Researcher: The target is an invasion associated locus B family protein from Hyphomicrobiales: MKPSEVVLPPGVAPGQYVRSIRPFPNWTLICDENRAKKQRICNISQEILGPAGTLVFSWSLAAMADGRPIMILRTPAGSAAGKILVDLHDGQPSVEVQVYGCDARLCIAYQPVDPRLRAAIETERVVGISYDLKENGAVRTVAFRAPLAGVKQALSAI

The starting design is an 81-residue minibinder: MSEEKEEYIKELLKYFSKYFGEEQLKFIEEILRSADEDFLRYILERAKKSGDPISILAQIILGYQSEEGLKQMVKWFKDGR

Where does it sit?

Modeller: It lies across the target's strands and neighbouring loops. Binder helix 2 meets target Y100, helix 4 covers target I70, I72, I108 and Y110, and helix 5 reaches target P69, V113, I121 and L155. The structures and binding effects here are all computed and would need experiments to confirm them.

Researcher: Binder D38, in helix 3, has no stable contact with the target. Is D38I favourable for binding?

Modeller: It is predicted to be neutral. Isoleucine makes no lasting contact either, which probably explains why losing the charge matters little. The starting design remains the current lead.

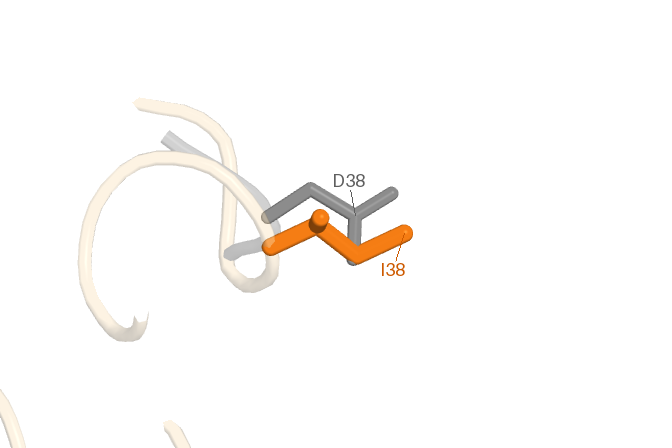
D38I, with the old binder overlaid on the new pose, shows the old side chain in gray and the new in orange; target residues, blue in close-ups, are too distant to appear. The close-ups each come from a single predicted structure, whose polar contacts are dashed; the description keeps to bonds found in a majority of the models.

Researcher: Binder E30 forms a salt bridge with target R68, binder Q65 hydrogen-bonds to the backbone of target R40 and A63, and binder F77 nestles among target L61, P69, V113, R118, I121 and L155. Does E30R+Q65E+F77R retain, exceed or fall short of the current lead's binding?

Modeller: It falls short in the prediction, and no reliable pose emerges. Arginine facing target R68, or a charge in that hydrophobic pocket, could be responsible, but the mutations cannot be separated.

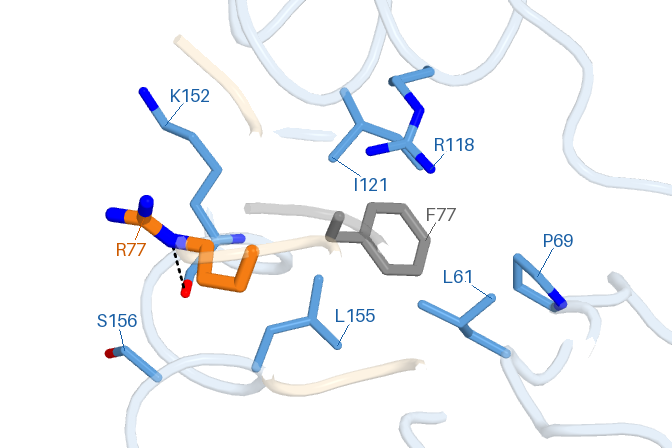
F77R is shown with target L61, P69, R118, I121 and L155.

Researcher: Binder E67 pairs with target R40, while binder M73 rests against target A62, A63 and P69 and shares a backbone hydrogen bond with G67. Is E67Q+M73L worse at binding?

Modeller: Yes, it is predicted to be worse, and its placement is uncertain. Either the missing charge or the fit of a branched leucine where flexible methionine lay may be the cost.

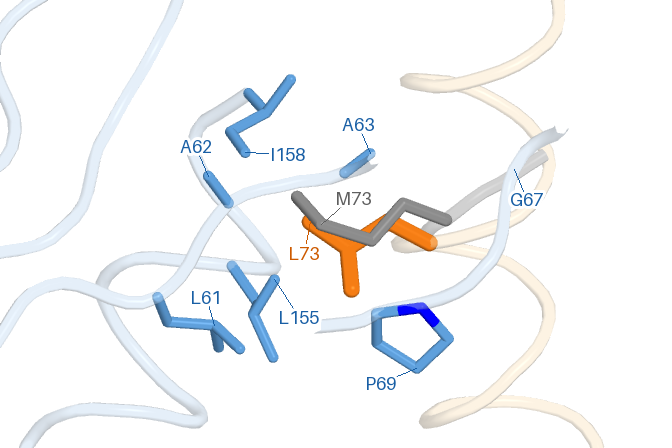
M73L is shown with target A62, A63, G67 and P69.

Researcher: Binder Q65 contacts target R40 and A63, while binder G69 only grazes target A63 and G67. Is Q65N+G69S likely to hurt the interaction?

Modeller: No, predicted binding stays about the same. N65 keeps the hydrogen bond to target A63 and meets I41, but loses the bond to R40. Binder S69 bonds to the backbone of target A65, possibly offsetting that loss.

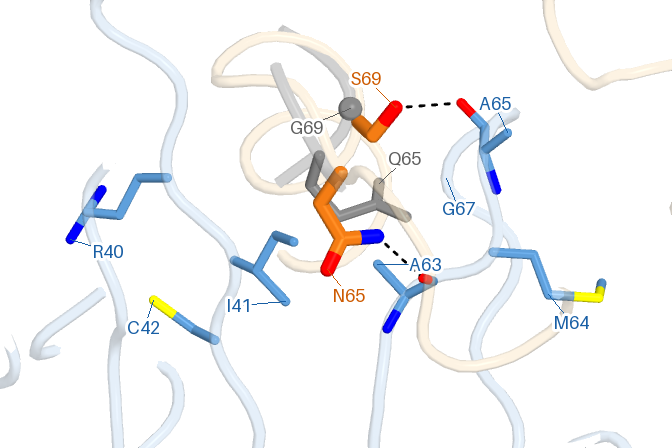
Q65N+G69S is shown with target R40, I41, A63 and A65.

Researcher: Binder F20 leans on target Y100, binder F27 on target M64, I70 and Y100, and binder E30 pairs with target R68. Is F20M+F27V+E30D favourable?

Modeller: The modelled effect is neutral. M20 and V27 only skim target Y100, and D30 has no salt bridge. Contacts also shift elsewhere, with binder Q65 gaining a hydrogen bond to target C42, so a small rearrangement may compensate.

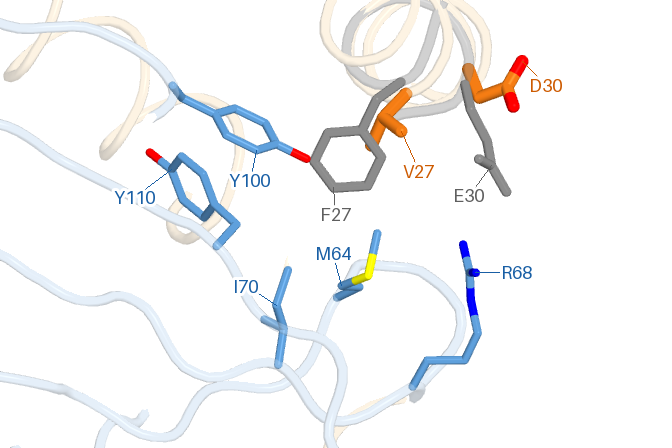
F27V+E30D is shown with target M64, R68, I70 and Y100.

Researcher: Binder A58, in helix 4, hardly reaches target I108 and Y110, and binder V74, in helix 5, touches target I158. How does A58D+V74I compare with the current lead?

Modeller: It exceeds it in predicted binding and becomes the current lead. D58 forms a salt bridge with target R74 and touches S4 and I108, while binder I74 still meets target I158. Binder E67 loses its bridge to target R40. The new charge pair plausibly explains the gain, though neither mutation is tested alone.

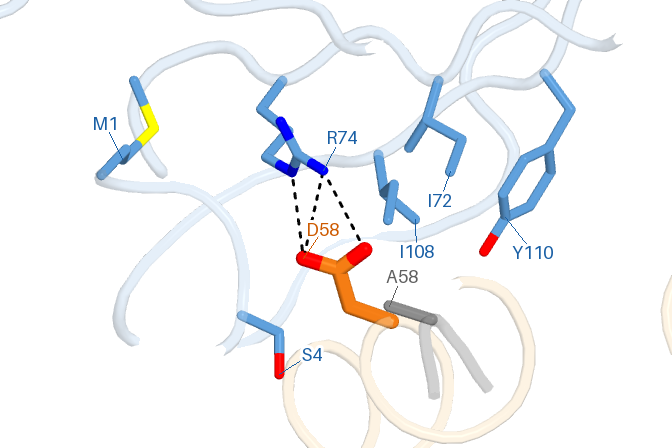
A58D is shown with target S4, R74, I108 and Y110.

Researcher: In helix 2, binder Q24 lies against target Y100 with a backbone hydrogen bond, and binder L25 just brushes that tyrosine. Is Q24N+L25M worse?

Modeller: No, the predictions are comparable. N24 still touches target Y100 without the hydrogen bond, and M25 has no persistent partner, suggesting that the bond contributes little.

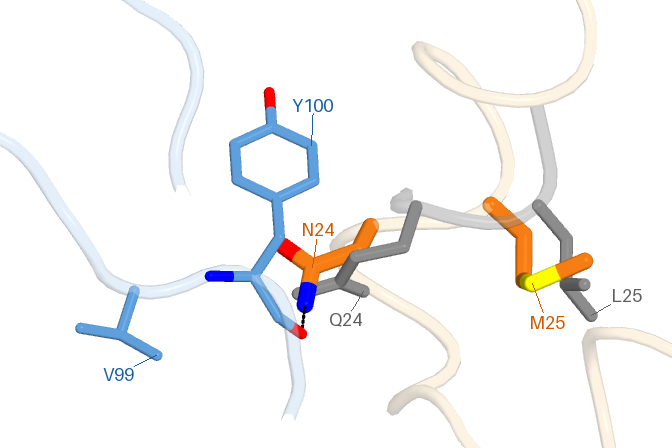
Q24N+L25M is shown with target V99 and Y100.

Researcher: Binder Q59, in helix 4, makes only glancing contact with target S4, E5 and V7. Would Q59E hurt?

Modeller: No, binding is expected to stay much the same. E59 merely grazes target V7, so the added charge probably has no close partner to attract or repel.

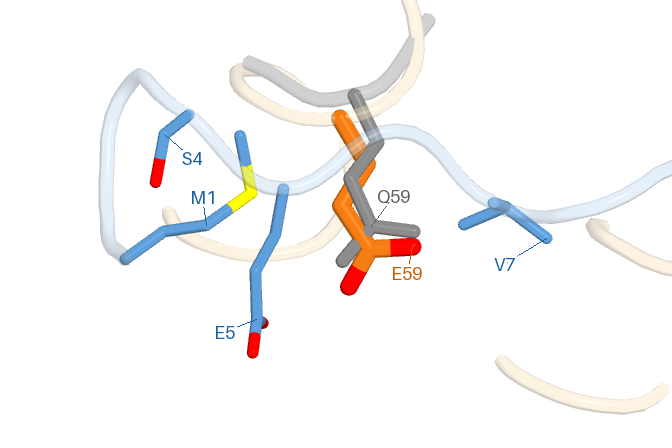
Q59E is shown with target S4, E5 and V7.

Researcher: Binder I54 sits against target G101, C102, D103, L106 and I108. Binder D58 pairs with target R74, and binder Q65 bonds to the backbone of target C42 and A63. Is I54K+D58E+Q65M favourable?

Modeller: No, it is predicted to be unfavourable, with no dependable pose to inspect. Lysine may crowd a largely nonpolar patch, glutamate may overreach the salt bridge, and methionine lacks glutamine's hydrogen-bonding amide. Any of these could contribute.

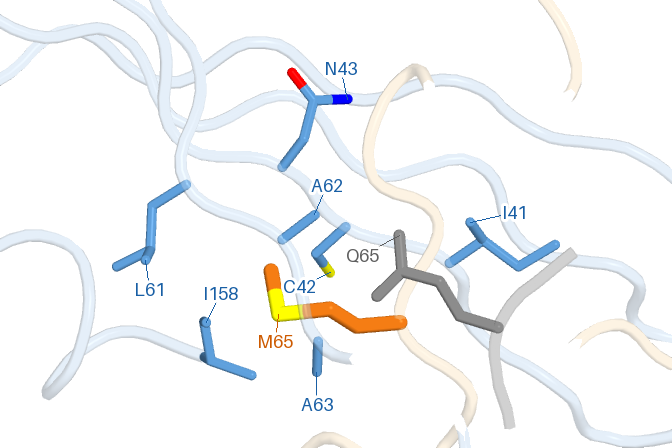
Q65M is shown with target I41, C42, N43 and A63.

Researcher: Binder D38 now brushes target P10, and binder F77 fills the pocket around target L61, P69 and I121. Does D38N+F77M retain, exceed or fall short of the current lead's binding?

Modeller: It retains it, as modelled. N38 stays peripheral. M77 loses target L61 but keeps P69, V113, I121, L155 and the backbone hydrogen bond to R118, so a long hydrophobic chain seems able to replace the ring.

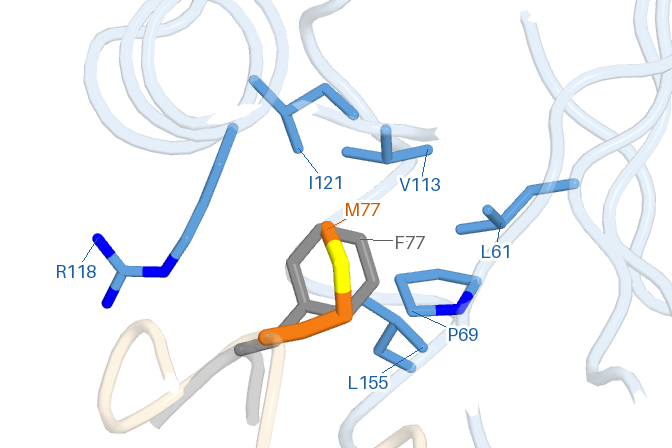
F77M is shown with target L61, P69, V113, I121 and L155.

Researcher: Binder I74 rests on target I158. Is I74Y worse at binding?

Modeller: Yes, computed binding is worse, and the binder cannot be placed with confidence. Since valine and isoleucine both fit here, tyrosine's ring is probably too bulky.

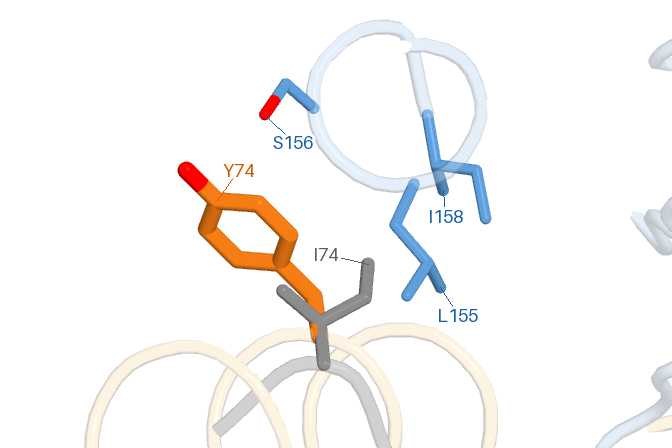
I74Y is shown with target L155, S156 and I158.

Researcher: Binder F77 occupies its hydrophobic pocket, while the adjacent K78 scarcely reaches target R118. Is F77M+K78R likely to hurt?

Modeller: No, the predicted interaction is about the same. M77 again sits in the pocket, and R78 adds a backbone hydrogen bond to target R118 with no evident benefit. Methionine again looks like an adequate substitute, but neither mutation is carried forward.

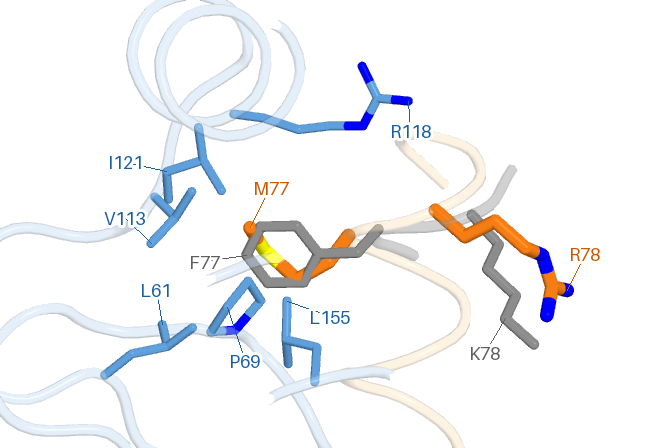
F77M+K78R is shown with target P69, V113, R118 and I121.

Researcher: Binder Q65 touches target I41 and bonds to C42 and A63, while binder F77 reaches pocket residues including target L61, R118 and I121. Is Q65D+F77L favourable?

Modeller: No, the prediction is unfavourable. D65 touches only target A63, without the hydrogen bonds, and L77 keeps just target P69, V113 and L155. Aspartate's side chain cannot donate to backbone carbonyls and leucine may underfill the pocket, so both are suspects.

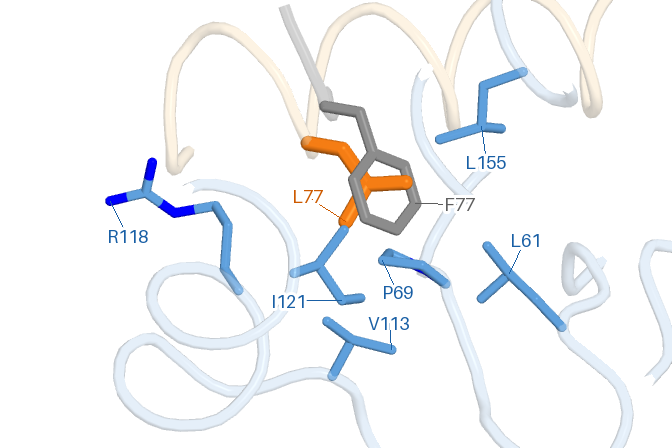
F77L is shown with target L61, P69, V113, I121 and L155.

Researcher: Binder I54, early in helix 4, contacts target G101, C102, D103, L106 and I108, with a backbone hydrogen bond to D103. Does I54A match, exceed or fall short of the current lead?

Modeller: It exceeds it by a large predicted margin and becomes the current lead. A54 keeps all those contacts except target G101, and binder S55 gains a hydrogen bond to target D103. The smaller side chain may let the helix settle closer.

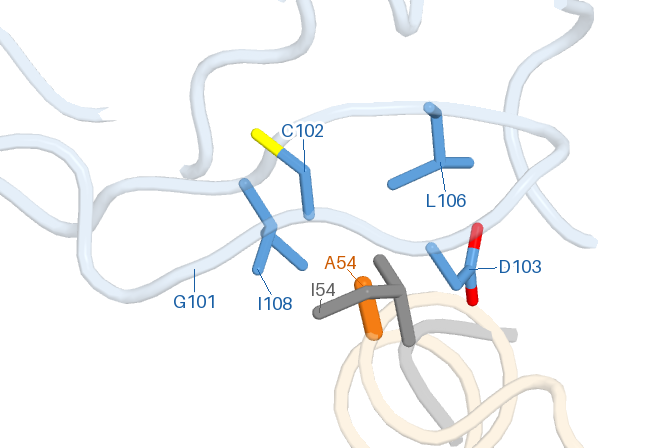
I54A is shown with target G101, C102, D103, L106 and I108.

Researcher: Binder D52, in a loop, touches target R105 and lies near the like-charged D103. Binder L62 meets target N43 and I72, and binder Q72 skims target D66 and G67. Is D52E+L62Q+Q72L worse?

Modeller: No, it is predicted to be far better and becomes the current lead. E52 lies against target D103 and R105, Q62 hydrogen-bonds to target S4's backbone and makes a backbone bond with N43, and L72 settles on target D66 and G67. Binder S55 and D58 also gain bonds to target S4. Eased repulsion, added hydrogen bonds and closer packing may all help, but their shares are unknown.

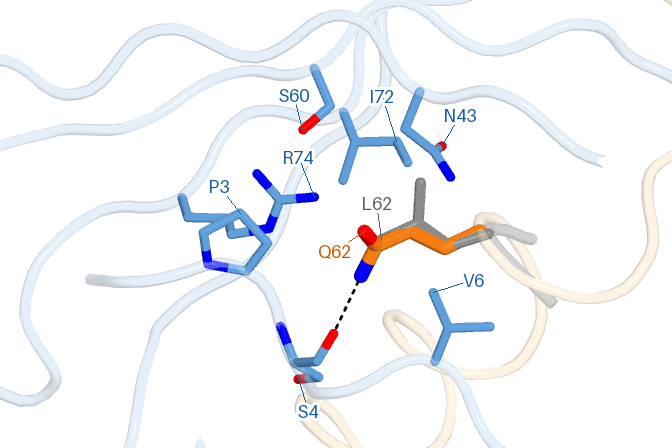
L62Q is shown with target S4, N43 and I72.

Researcher: Binder Q65, in the loop after helix 4, now touches target I41 and A62 and hydrogen-bonds to N43 and the backbone of C42 and A63. Would Q65N alone hurt?

Modeller: Yes, predicted binding is far worse. N65 keeps only its contact with target I41, and binder S55 loses its bond to target S4. The shorter amide probably cannot span the whole network. Its earlier tolerance may reflect the accompanying G69S, or a network that was less developed.

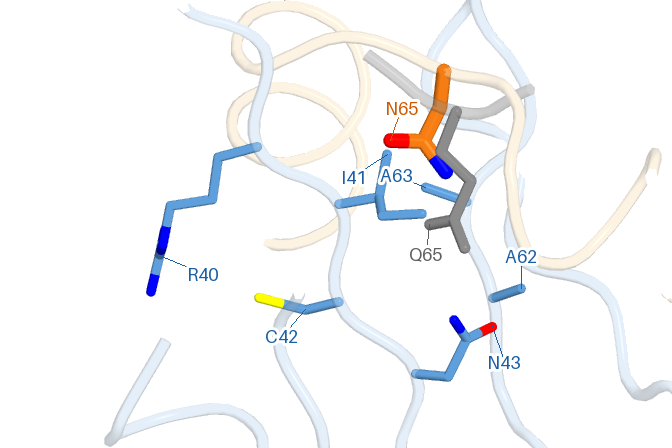
Q65N is shown with target I41, C42, N43 and A63.

Researcher: Binder Q65 holds that network, and binder W76, in helix 5, covers target P69, V113 and R118. Is Q65N+W76R favourable?

Modeller: No, it is computed to be unfavourable. Here N65 bonds to target C42 and N43 but misses A63. R76 turns toward target D66, G67 and R68, and binder F77 loses target V113. An incomplete network and lost aromatic packing may both matter.

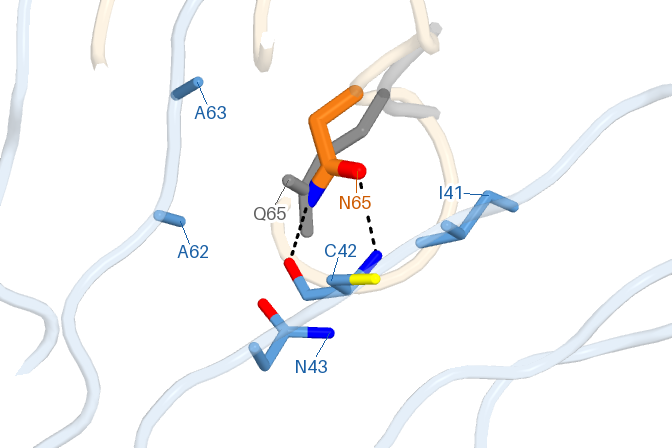
Q65N is shown with target I41, C42, N43, A62 and A63.

Researcher: Binder R46, in helix 3, rests on target V7, and binder W76 on target P69, V113 and R118. Does R46K+W76R retain, exceed or fall short of the current lead's binding?

Modeller: It is predicted to fall short. K46 hardly reaches target V7. R76 hydrogen-bonds to target D66's backbone and touches G67 and R68, but leaves P69 and V113. Binder Q62 also loses target N43, and binder E67 its restored bridge to target R40. New polar contacts seem not to replace tryptophan's broad surface, though W76R never appears alone.

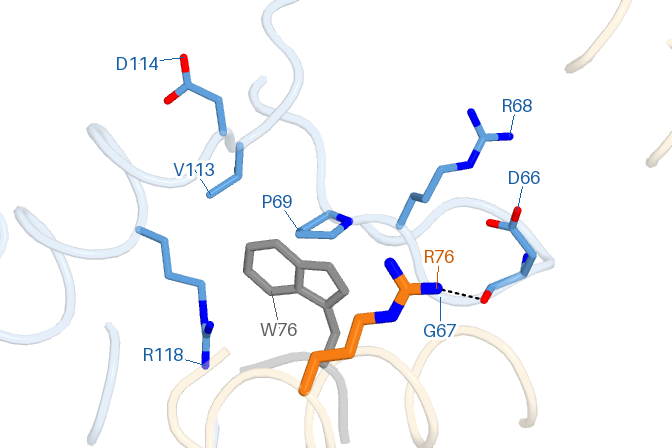
W76R is shown with target D66, G67, R68, P69, V113 and R118.

Researcher: Which design is best overall?

Modeller: The one carrying D52E+I54A+A58D+L62Q+Q72L+V74I, predicted to bind far better than the start, with a confidently modelled interface: MSEEKEEYIKELLKYFSKYFGEEQLKFIEEILRSADEDFLRYILERAKKSGEPASILDQIIQGYQSEEGLKLMIKWFKDGR

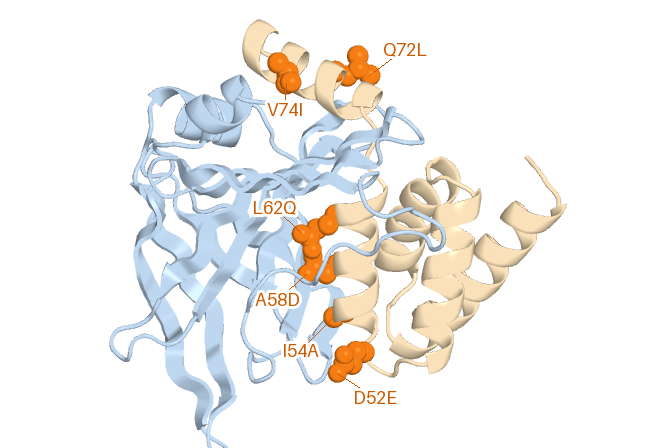
The final complex shows the target in pale blue and the binder in pale orange, with side chains that differ from the start as orange spheres.

Researcher: What does this target want from a binder?

Modeller: The predictions favour a close-fitting, hydrogen-bonded helix 4 and a hydrophobic helix 5. The clearest evidence supports a small alanine at binder position 54, against target C102, D103 and I108, and glutamine at binder position 65, reaching target C42, N43 and A63. Combined mutations support binder D58 opposite target R74, binder Q62 beside target S4 and N43, and binder E52 and L72.

On helix 5, they favour keeping binder M73 and W76 over target P69, valine or isoleucine at 74 against target I158, and phenylalanine or methionine at 77 in the pocket by target I121 and L155. The changes tried at binder positions 20, 24, 25, 27, 38 and 59 make little predicted difference.

The predictions argue against bulk at 54, tyrosine at 74 and shortening Q65 once its network has formed. More tentatively, they disfavour removing that amide, leucine at 73 or 77, and arginine in place of the hydrophobic side chains at 76 and 77.